The target is cytosolic fructose-1,6-bisphosphatase from flowering plants (Mesangiospermae).

Target sequence: MMCSVSPNRTCRYCVVFDPLDGSSNIDCGVSIGTIFGIYMVKDKDNVSLDDVLQPGKHMVAAGYCMYGSSCTLVLSTGNGVNGFTLDPSLGEFILTHPDIKIPKRGKLYSVNEGNAKNWDTPTAKFVEKCKFPKDGSSPKSLRYIGSMVADVHRTLLYGGIFLYPADKKSPNGKLRVLYEVFPMSFLMEQAGGQAFTGEQRALDLVPTKIHQRSPVFLGSYDDVEEIIALYAAEEKKA

Starting nanobody, numbered sequentially along the chain: QVQLVETGGGLVQPGGSLRLSCTASGFTSSNSNRTWYRQAPGKQRELVAVIPSLSDYANYTDSVRGRFTISRDNTKNMVYLQMNSLKPEDTAVYYCNVFLGDSWGQGTQVTVSS

Predicted complex (target, then binder):
């Protein structure tokens, strides 16, 4: 994964990007994509890693480009979230999804259920509630493509929650903070959702390494609030 | 439709201070990136300051860093630019906007002259 600065005589922006997220799926035709986040440079004459090793809330823009049967660009410049589709005959992106807002609560959850043995208690309780709600509500449906850009894109449009928790082999999770967690969390918040790491608001995290990892729980505001509450309740028992 | 009104400009001596204000209506979200730009006569409009949508951590162009401070009051949908230690080269019309916005107000004139 690469972190790069757009070169010019007055370098104003730093772009952090994952050029091909989900590339393990490229040969089987599952959607993959490019994920990016953009910071402003503090000192154009002294650009350094410190310009990108910042909380995600300092970004001025973020987005992803998803490659499937068509090319979809989802972008926020800090004024909500818009979706564009590439028209190959024009060679231009057409605004097809203006002002995307995630539903406040959704009917879907997205997690690798194959890791269930390794989940912490709040994650396990949350997923149990999704399957077997005790309040008379309908169970959530599982959707998990295994390509983050695709799972998050569906979550953004239809609502619900995407979970990539820590496990015993990856105590800090597997997703990359700068070019996976931060851009997707930025988009969720701009669309009216939330993003949480299991410890804090995802965009408040202060990275110290370019390739740093974090767990993430993102999606519809009320769905994420429920797992925040479960983490808070578990902390009080300790 | 977004409407932007800049106020607080005026004539000051070098080393002086001014505080610019920006009111917005027609609603960009309270969580929008907020910006100040300036345009000197015969020059292109240039970015001066940005305050991100999701934090109060501001960024500034080099020529104003340490002298200017952007801030906002989201409850009133207001953005401010505190300009200290003003120099003649700060003379321009100042505009507020959202980041990469294409609707512009009339701006407010700042003139720094002895």
């Amino acid at each position: 994964m690469m972190c790069s600065v757009s070169p010019n005589r007055t370098c104003r922006y730093c772009v952090v990007f994952d050029p091909l997220d989900g590339s393990s799926n490229i040969d089987c035709g599952v959607s993959i994509g490019t994920i990016f986040g953009i910071y402003m440079v503090k000192d154009k004459d002294n650009v350094s890693l410190d310009d990108v090793l910042q909380p995600g809330k300092h970004m001025v823009a973020a987005g992803y480009c998803m490659y499937g049967s068509s090319c979809t660009l989802v972008l926020s410049t800090g004024n909500g979230v818009n979706g564009f589709t590439l028209d190959p005959s024009l060679g231009e992106f057409i605004l097809t999804h203006p002002d995307i807002k995630i539903p406040k609560r959704g009917k879907l959850y997205s997690v690798n259920e194959g890791n269930a043995k390794n989940w912490d208690t709040p994650t396990a309780k949350f997923v149990e509630k999704c399957k077997f709600p005790k309040d008379g509500s309908s169970p959530k449906s599982l959707r998990y493509i295994g390509s983050m850009v695709a799972d998050v894109h569906r979550t953004l449009l239809y609502g619900g929650i995407f979970l990539y928790p820590a496990d015993k082999k990856s105590p800090n999770g597997k997703l990359r903070v700068l070019y996976e967690v931060f851009p997707m969390s930025f988009l969720m918040e701009q669309a009216g959702g939330q993003a949480f790491t299991g410890e804090q608001r995802a965009l408040d995290l202060v990275p110290t390494k370019i390739h740093q990892r974090s767990p993430v729980f993102l999606g519809s505001y009320d769905d994420v609030e429920e797992i925040i509450a479960l983490y808070a309740a578990e902390e009080k028992k300790a | 439709q977004v409407q932007l009104v800049e106020t607080g400009g005026g004539l000051v001596q070098p080393g002086g201070s001014l505080r610019l204000s920006c009111t917005a209506s027609g609603f960009t979200s309270s969580n929008s990136n907020r910006t100040w730009y300036r345009q000197a006569p015969g020059k292109q409009r240039e970015l001066v300051a940005v305050i991100p949508s999701l934090s109060d951590y501001a960024n500034y162009t080099d020529s104003v860093r340490g002298r200017f401070t952007i801030s906002r009051d989201n409850t009133k949908n207001m953005v401010y630019l505190q300009m200290n230690s003003l120099k003649p080269e700060d003379t321009a019309v100042y505009y507020c906007n959202v980041f990469l916005g294409d609707s512009w107000g009339q701006g407010t004139q700042v003139t720094v002259s002895s």

All structures and binding effects described here come from computer modelling, not from measurement.

What does L54V do in the nanobody's CDR2?

Result: It comes out behind in the prediction. Leu54 rests against the target's Lys57 and Phe186, whereas the valine variant cannot be placed reliably on the target. Valine is also hydrophobic, but it is shorter and branches next to the backbone, so it may fit this patch poorly.

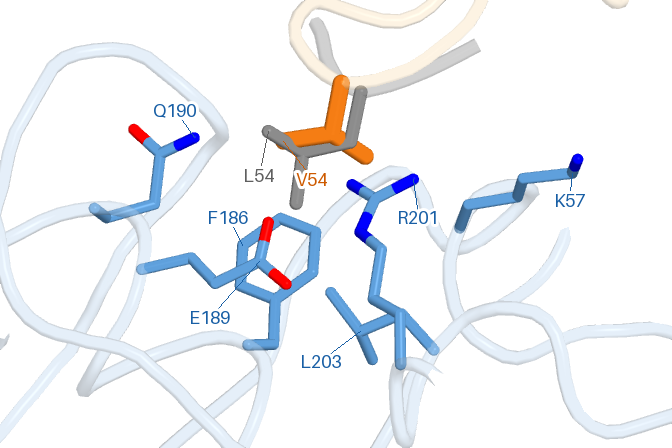
L54V near the target's Lys57 and Phe186, with the old side chain gray, the new one orange and target residues blue. These views use one predicted model apiece and draw its polar contacts as dashes; a bond that most other predictions lack is treated as absent in the text.

How does S55N, one position along, fare?

Result: The substitution is predicted to be deleterious. Ser55 lies against the target's Lys57 and hydrogen-bonds to its backbone. Asparagine can also form hydrogen bonds, but the model finds no dependable binding mode with it, perhaps because the larger side chain lacks room.

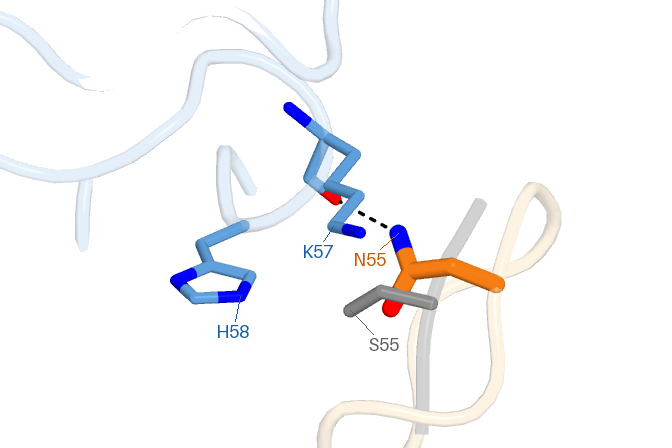
S55N beside the target's Lys57 and His58.

What happens with S53A+Y57K, both in CDR2?

Result: The pair falls behind the parent in the prediction. Ser53 touches the target's Gly78 and hydrogen-bonds to Gln190, while Tyr57 lies against the target's Lys42 and His58 and hydrogen-bonds to Lys42. The variant's placement is uncertain. Alanine removes a hydroxyl and lysine brings positive charge toward a target lysine, so either could be responsible.

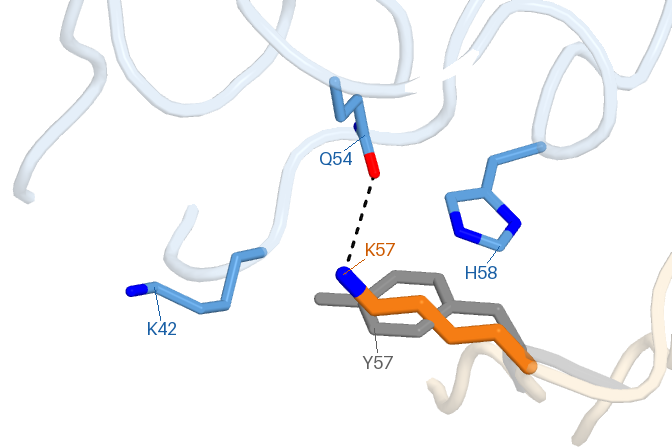
Y57K with the target's Lys42, Gln54 and His58.

What is the effect of P52K in CDR2?

Result: The predicted effect is deleterious. Pro52 sits against the target's His58, and with lysine the complex no longer settles into a clear arrangement. A long, charged side chain may be hard to accommodate here, and the loop also loses proline's rigidity.

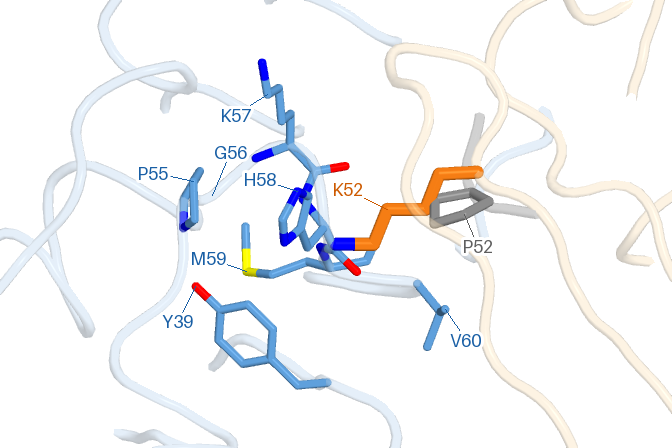
P52K laid onto the parent's pose, near the target's Lys57, His58 and Met59.

How does N33Y in CDR1 compare with the parent?

Result: Tyrosine comes out behind in the prediction. The side chain of Asn33 hydrogen-bonds to the backbone of the target's Val60 and Thr77, and the residue nestles against Gly78, forming a backbone-to-backbone hydrogen bond. The variant has no reliable placement, suggesting that an aromatic ring is too bulky this close to the target's main chain.

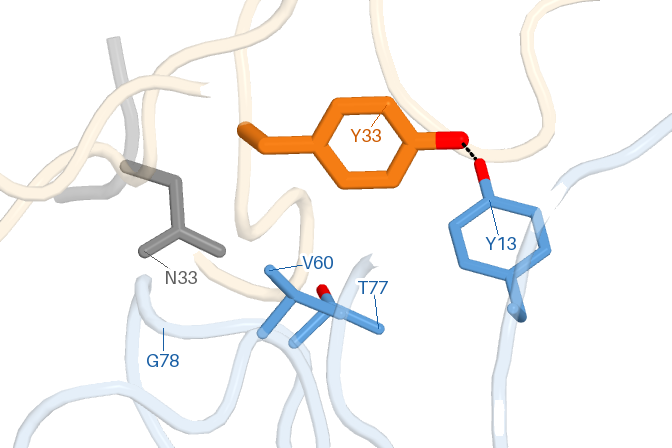
N33Y among the target's Tyr13, Val60, Thr77 and Gly78.

What about L54I+Y57K?

Result: This combination is predicted to be deleterious. In the parent, Leu54 meets the target's Lys57 and Phe186, and Tyr57 meets its Lys42 and His58. The model cannot position the variant with confidence. Isoleucine shares valine's early branching, and the new lysine might repel the target's Lys42, but their effects cannot be separated.

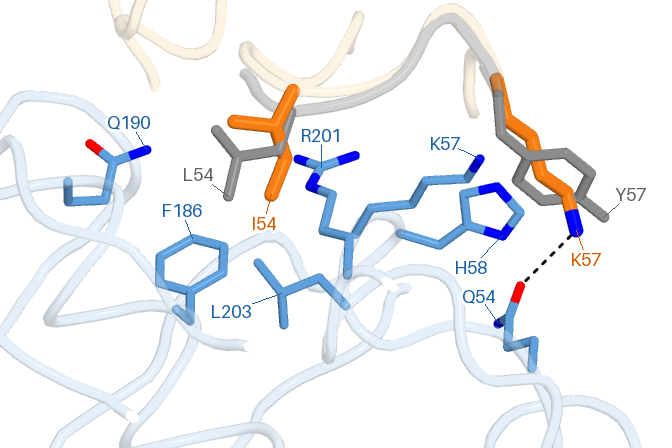
L54I+Y57K near the target's Lys57, His58 and Phe186.

What follows from S29I+N59M, in CDR1 and CDR2 respectively?

Result: The pair comes out ahead in the prediction and becomes the parent. Position 29 has no stable contact with the target before or after. Met59 lies against the target's Met40, as Asn59 did, while the nanobody's Tyr57 stops packing against the target's Lys42. Methionine is plausibly a better partner for the hydrophobic Met40, although neither substitution can be credited alone.

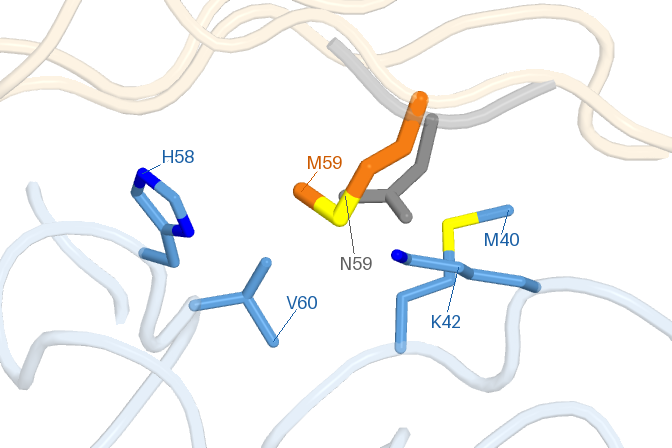
N59M with the target's Met40, Lys42, His58 and Val60.

How does P52T+S53H perform in CDR2?

Result: The prediction puts it behind the parent. Pro52 only grazes the target's Lys57 in this parent, while Ser53 touches the target's Gly78 and hydrogen-bonds to Gln190. No convincing complex emerges for the variant. Histidine may crowd the serine's site, or threonine may change the loop's shape.

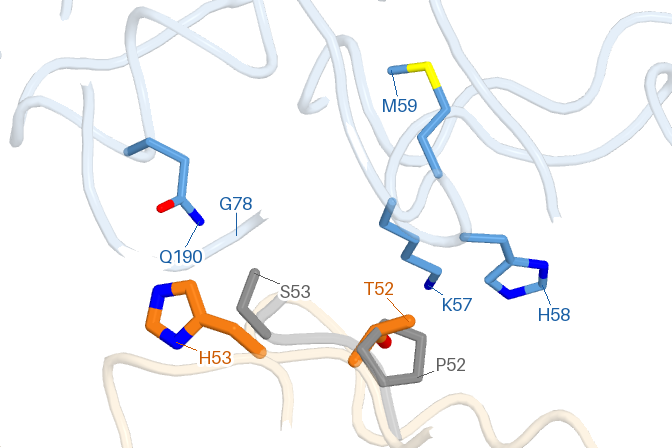
P52T+S53H near the target's Lys57, His58, Gly78 and Gln190.

What does T28N do in CDR1?

Result: It is predicted to be beneficial and is carried forward. Neither threonine nor asparagine makes a lasting contact with the target here, so the contacts do not explain the gain.

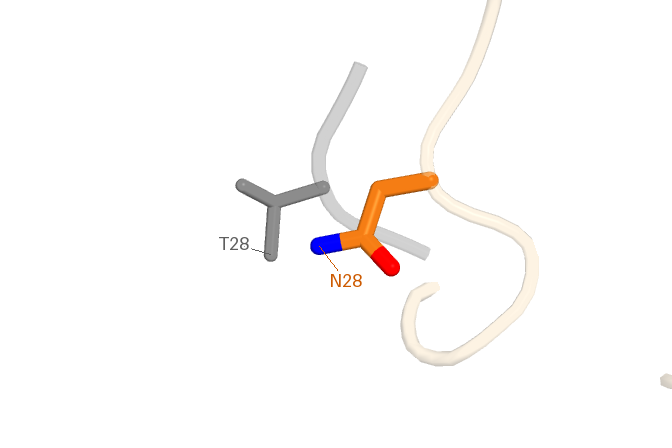
T28N, with no target residue close enough to be drawn.

How does L54N fare in CDR2?

Result: It comes out far behind in the prediction. In this parent, Leu54 lies against the target's Phe186, Glu189 and Gln190, and its backbone hydrogen-bonds to Arg201. With asparagine, which is similar in shape but polar, the binding mode becomes uncertain. Taken with the valine result, this suggests that the site needs both leucine's reach and its hydrophobicity.

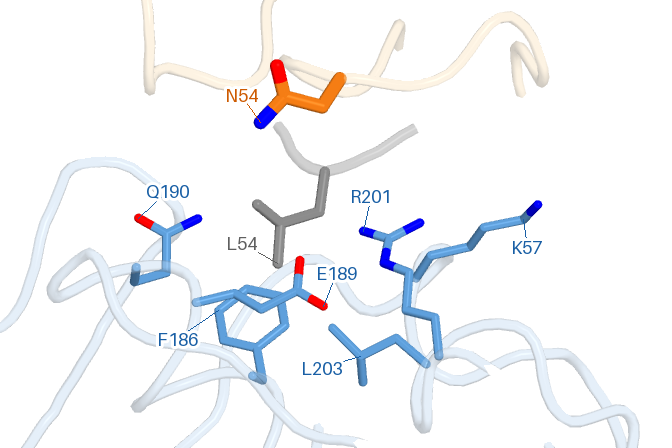
L54N laid onto the parent's pose, near the target's Phe186, Glu189, Gln190 and Arg201.

What happens with S53L+S55H, on either side of that position?

Result: The pair is predicted to be strongly deleterious. Ser53 contacts the target's Gly78 and Gln190, Ser55 contacts its Lys57, and the variant cannot be placed dependably. Both replacements add bulk, and leucine cannot supply the hydrogen bond to Gln190. Either change, or both, may account for the drop.

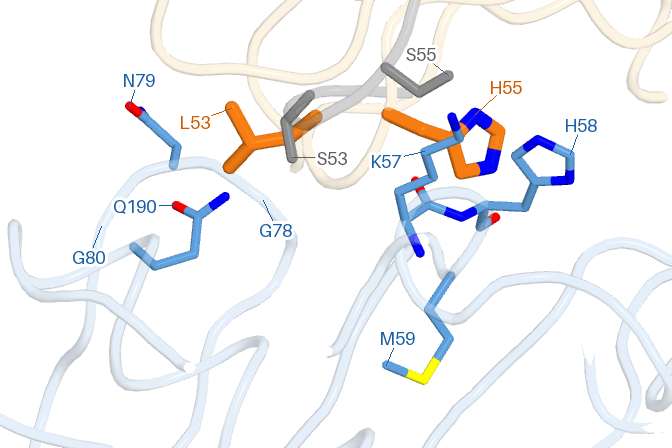
S53L+S55H laid onto the parent's pose, near the target's Lys57, Gly78 and Gln190.

What is the effect of S55Q alone?

Result: Glutamine lands far behind in the prediction. Ser55 rests against the target's Lys57, whereas the variant has no well-defined position on the target. As with asparagine, staying polar is not enough, which points to serine's small size as the useful property.

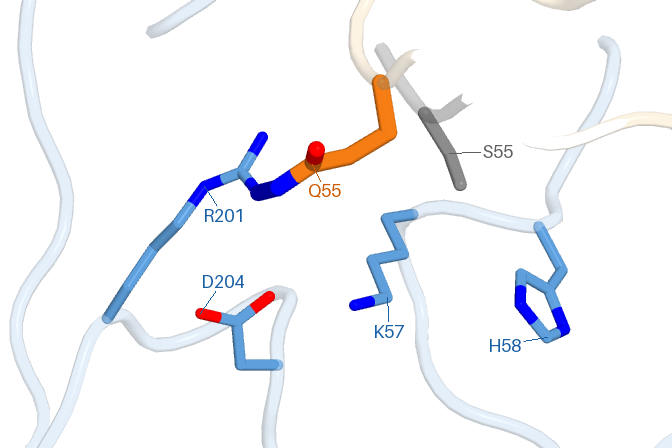
S55Q near the target's Lys57, His58, Arg201 and Asp204.

How does S32Y in CDR1 compare?

Result: It is predicted to be deleterious. Tyrosine lies against the target's Asn79, as serine did. Elsewhere, the nanobody's Tyr37 gains a hydrogen bond to the target's Tyr13, and its Met59 meets the target's His58, but its Arg65 loses a hydrogen bond to the backbone of the target's Lys42. The ring may shift how the nanobody sits, with the new contacts failing to compensate.

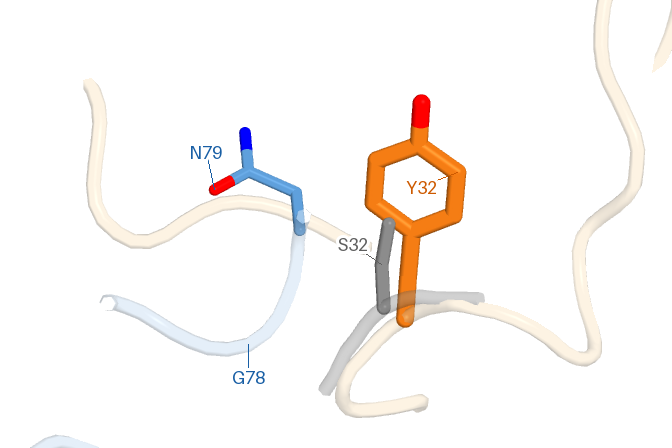
S32Y beside the target's Gly78 and Asn79.

And S32P, at the same position?

Result: Proline comes out ahead in the prediction and joins the parent. It keeps the contact with the target's Asn79, and the nanobody's Asn28 now packs against that residue too, forming hydrogen bonds that involve both backbones. The nanobody's Asn33 and Phe99 stop packing against the target's Val60 and Thr77, respectively. Proline may hold CDR1 in a shape that presents Asn28 to the target.

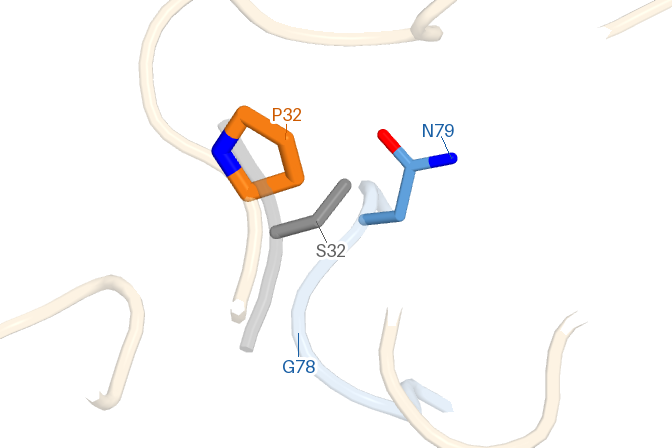
S32P beside the target's Gly78 and Asn79.

What does N33L do next door?

Result: The predicted effect is strongly deleterious. Asn33 hugs the target's Gly78 and hydrogen-bonds to the backbone there and at Val60 and Thr77. The leucine variant yields no trustworthy arrangement. Its wholly nonpolar side chain may be a poor match for the polar backbone groups lining this tight spot.

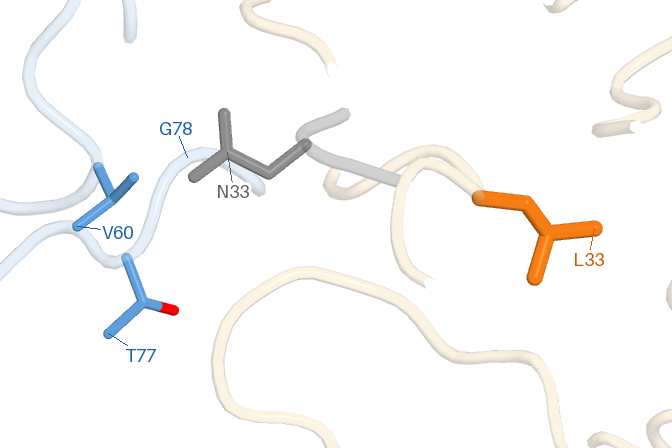
N33L laid onto the parent's pose, near the target's Val60, Thr77 and Gly78.

How does N33T fare?

Result: Threonine is predicted to be beneficial and is kept. It retains the packing and the backbone-to-backbone hydrogen bond with the target's Gly78, but gives up asparagine's hydrogen bonds to Val60 and Thr77. Meanwhile, the nanobody's Phe99 in CDR3 regains its packing against the target's Thr77. The lost bonds thus appear dispensable, and compactness with some polarity may be what sets threonine and asparagine apart from leucine and tyrosine.

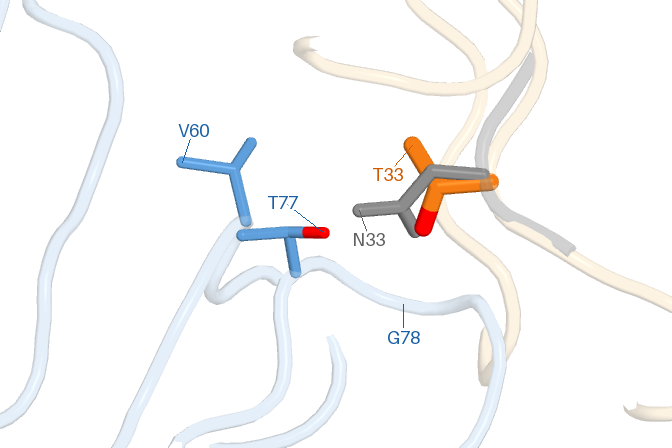
N33T with the target's Val60, Thr77 and Gly78.

What is the effect of P52G in CDR2?

Result: Glycine comes out behind in the prediction. Pro52 only brushes the target's Lys57, His58 and Met59, and glycine makes no persistent contact. The backbone of the nanobody's Phe99 also loses a hydrogen bond to the target's Thr77. Since the lysine and threonine variants also fell behind, proline may matter more for shaping CDR2 than for touching the target.

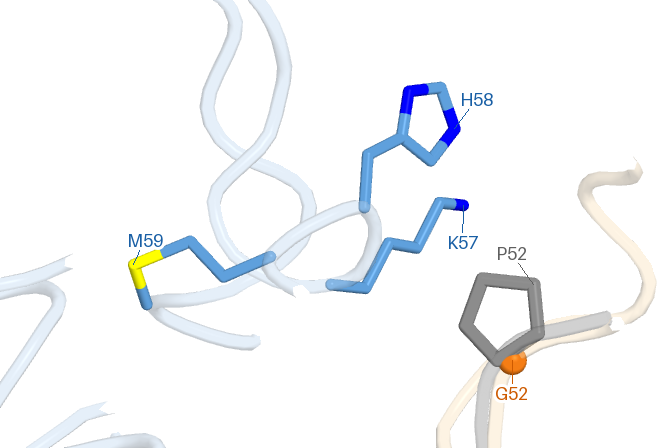
P52G near the target's Lys57, His58 and Met59.

The best design overall carries T28N+S29I+S32P+N33T+N59M. It comes out far ahead of the starting nanobody in the prediction, and its interface is modelled with confidence.

Final sequence: QVQLVETGGGLVQPGGSLRLSCTASGFNISNPTRTWYRQAPGKQRELVAVIPSLSDYAMYTDSVRGRFTISRDNTKNMVYLQMNSLKPEDTAVYYCNVFLGDSWGQGTQVTVSS

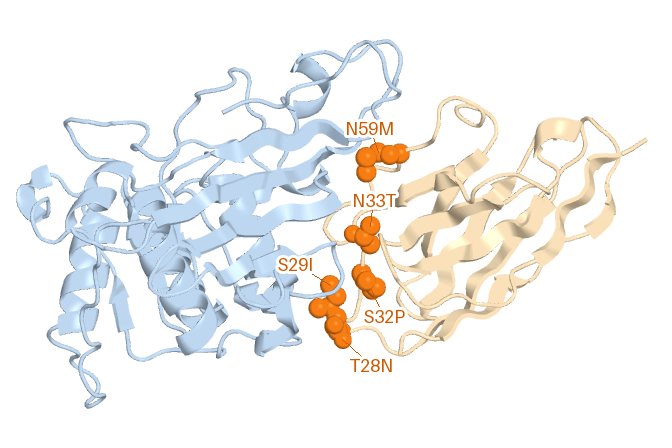
The whole final complex, with the target pale blue, the nanobody pale orange and the side chains that differ from the start as orange spheres.

What does this target want from a binder?

The predictions favor a CDR1 that fits closely against the target's loop at Gly78 and Asn79. In the final design, the nanobody's Asn28, Ile29 and Pro32 all meet the target's Asn79, and Asn28 also reaches the target's Asp99 and Lys101. Position 32 does best with proline, and position 33 with a compact polar residue, preferably threonine.

In CDR2, the predictions favor keeping Pro52, small serines at 53 and 55, and Leu54 against the target's Lys57, Phe186 and Glu189. Tyr57 supplies an aromatic partner for the target's His58, and Met59 joins framework Leu47 as a hydrophobic partner for the target's Met40. The evidence for positions 29, 53, 57 and 59 comes only from paired substitutions.

Other contacts persist without having been tested by substitution. The nanobody's Phe99 covers the target's Tyr13, Val60 and Thr77, and its Arg65 hydrogen-bonds to the backbone of the target's Lys42. Its Asp62 forms a salt bridge with the target's Lys44, despite the like charges of Asp43 and Asp45 nearby.

The predictions argue against tyrosine at nanobody position 32, bulky or wholly nonpolar side chains at 33, shorter or polar ones at 54, larger ones at 55, and replacing the proline at 52.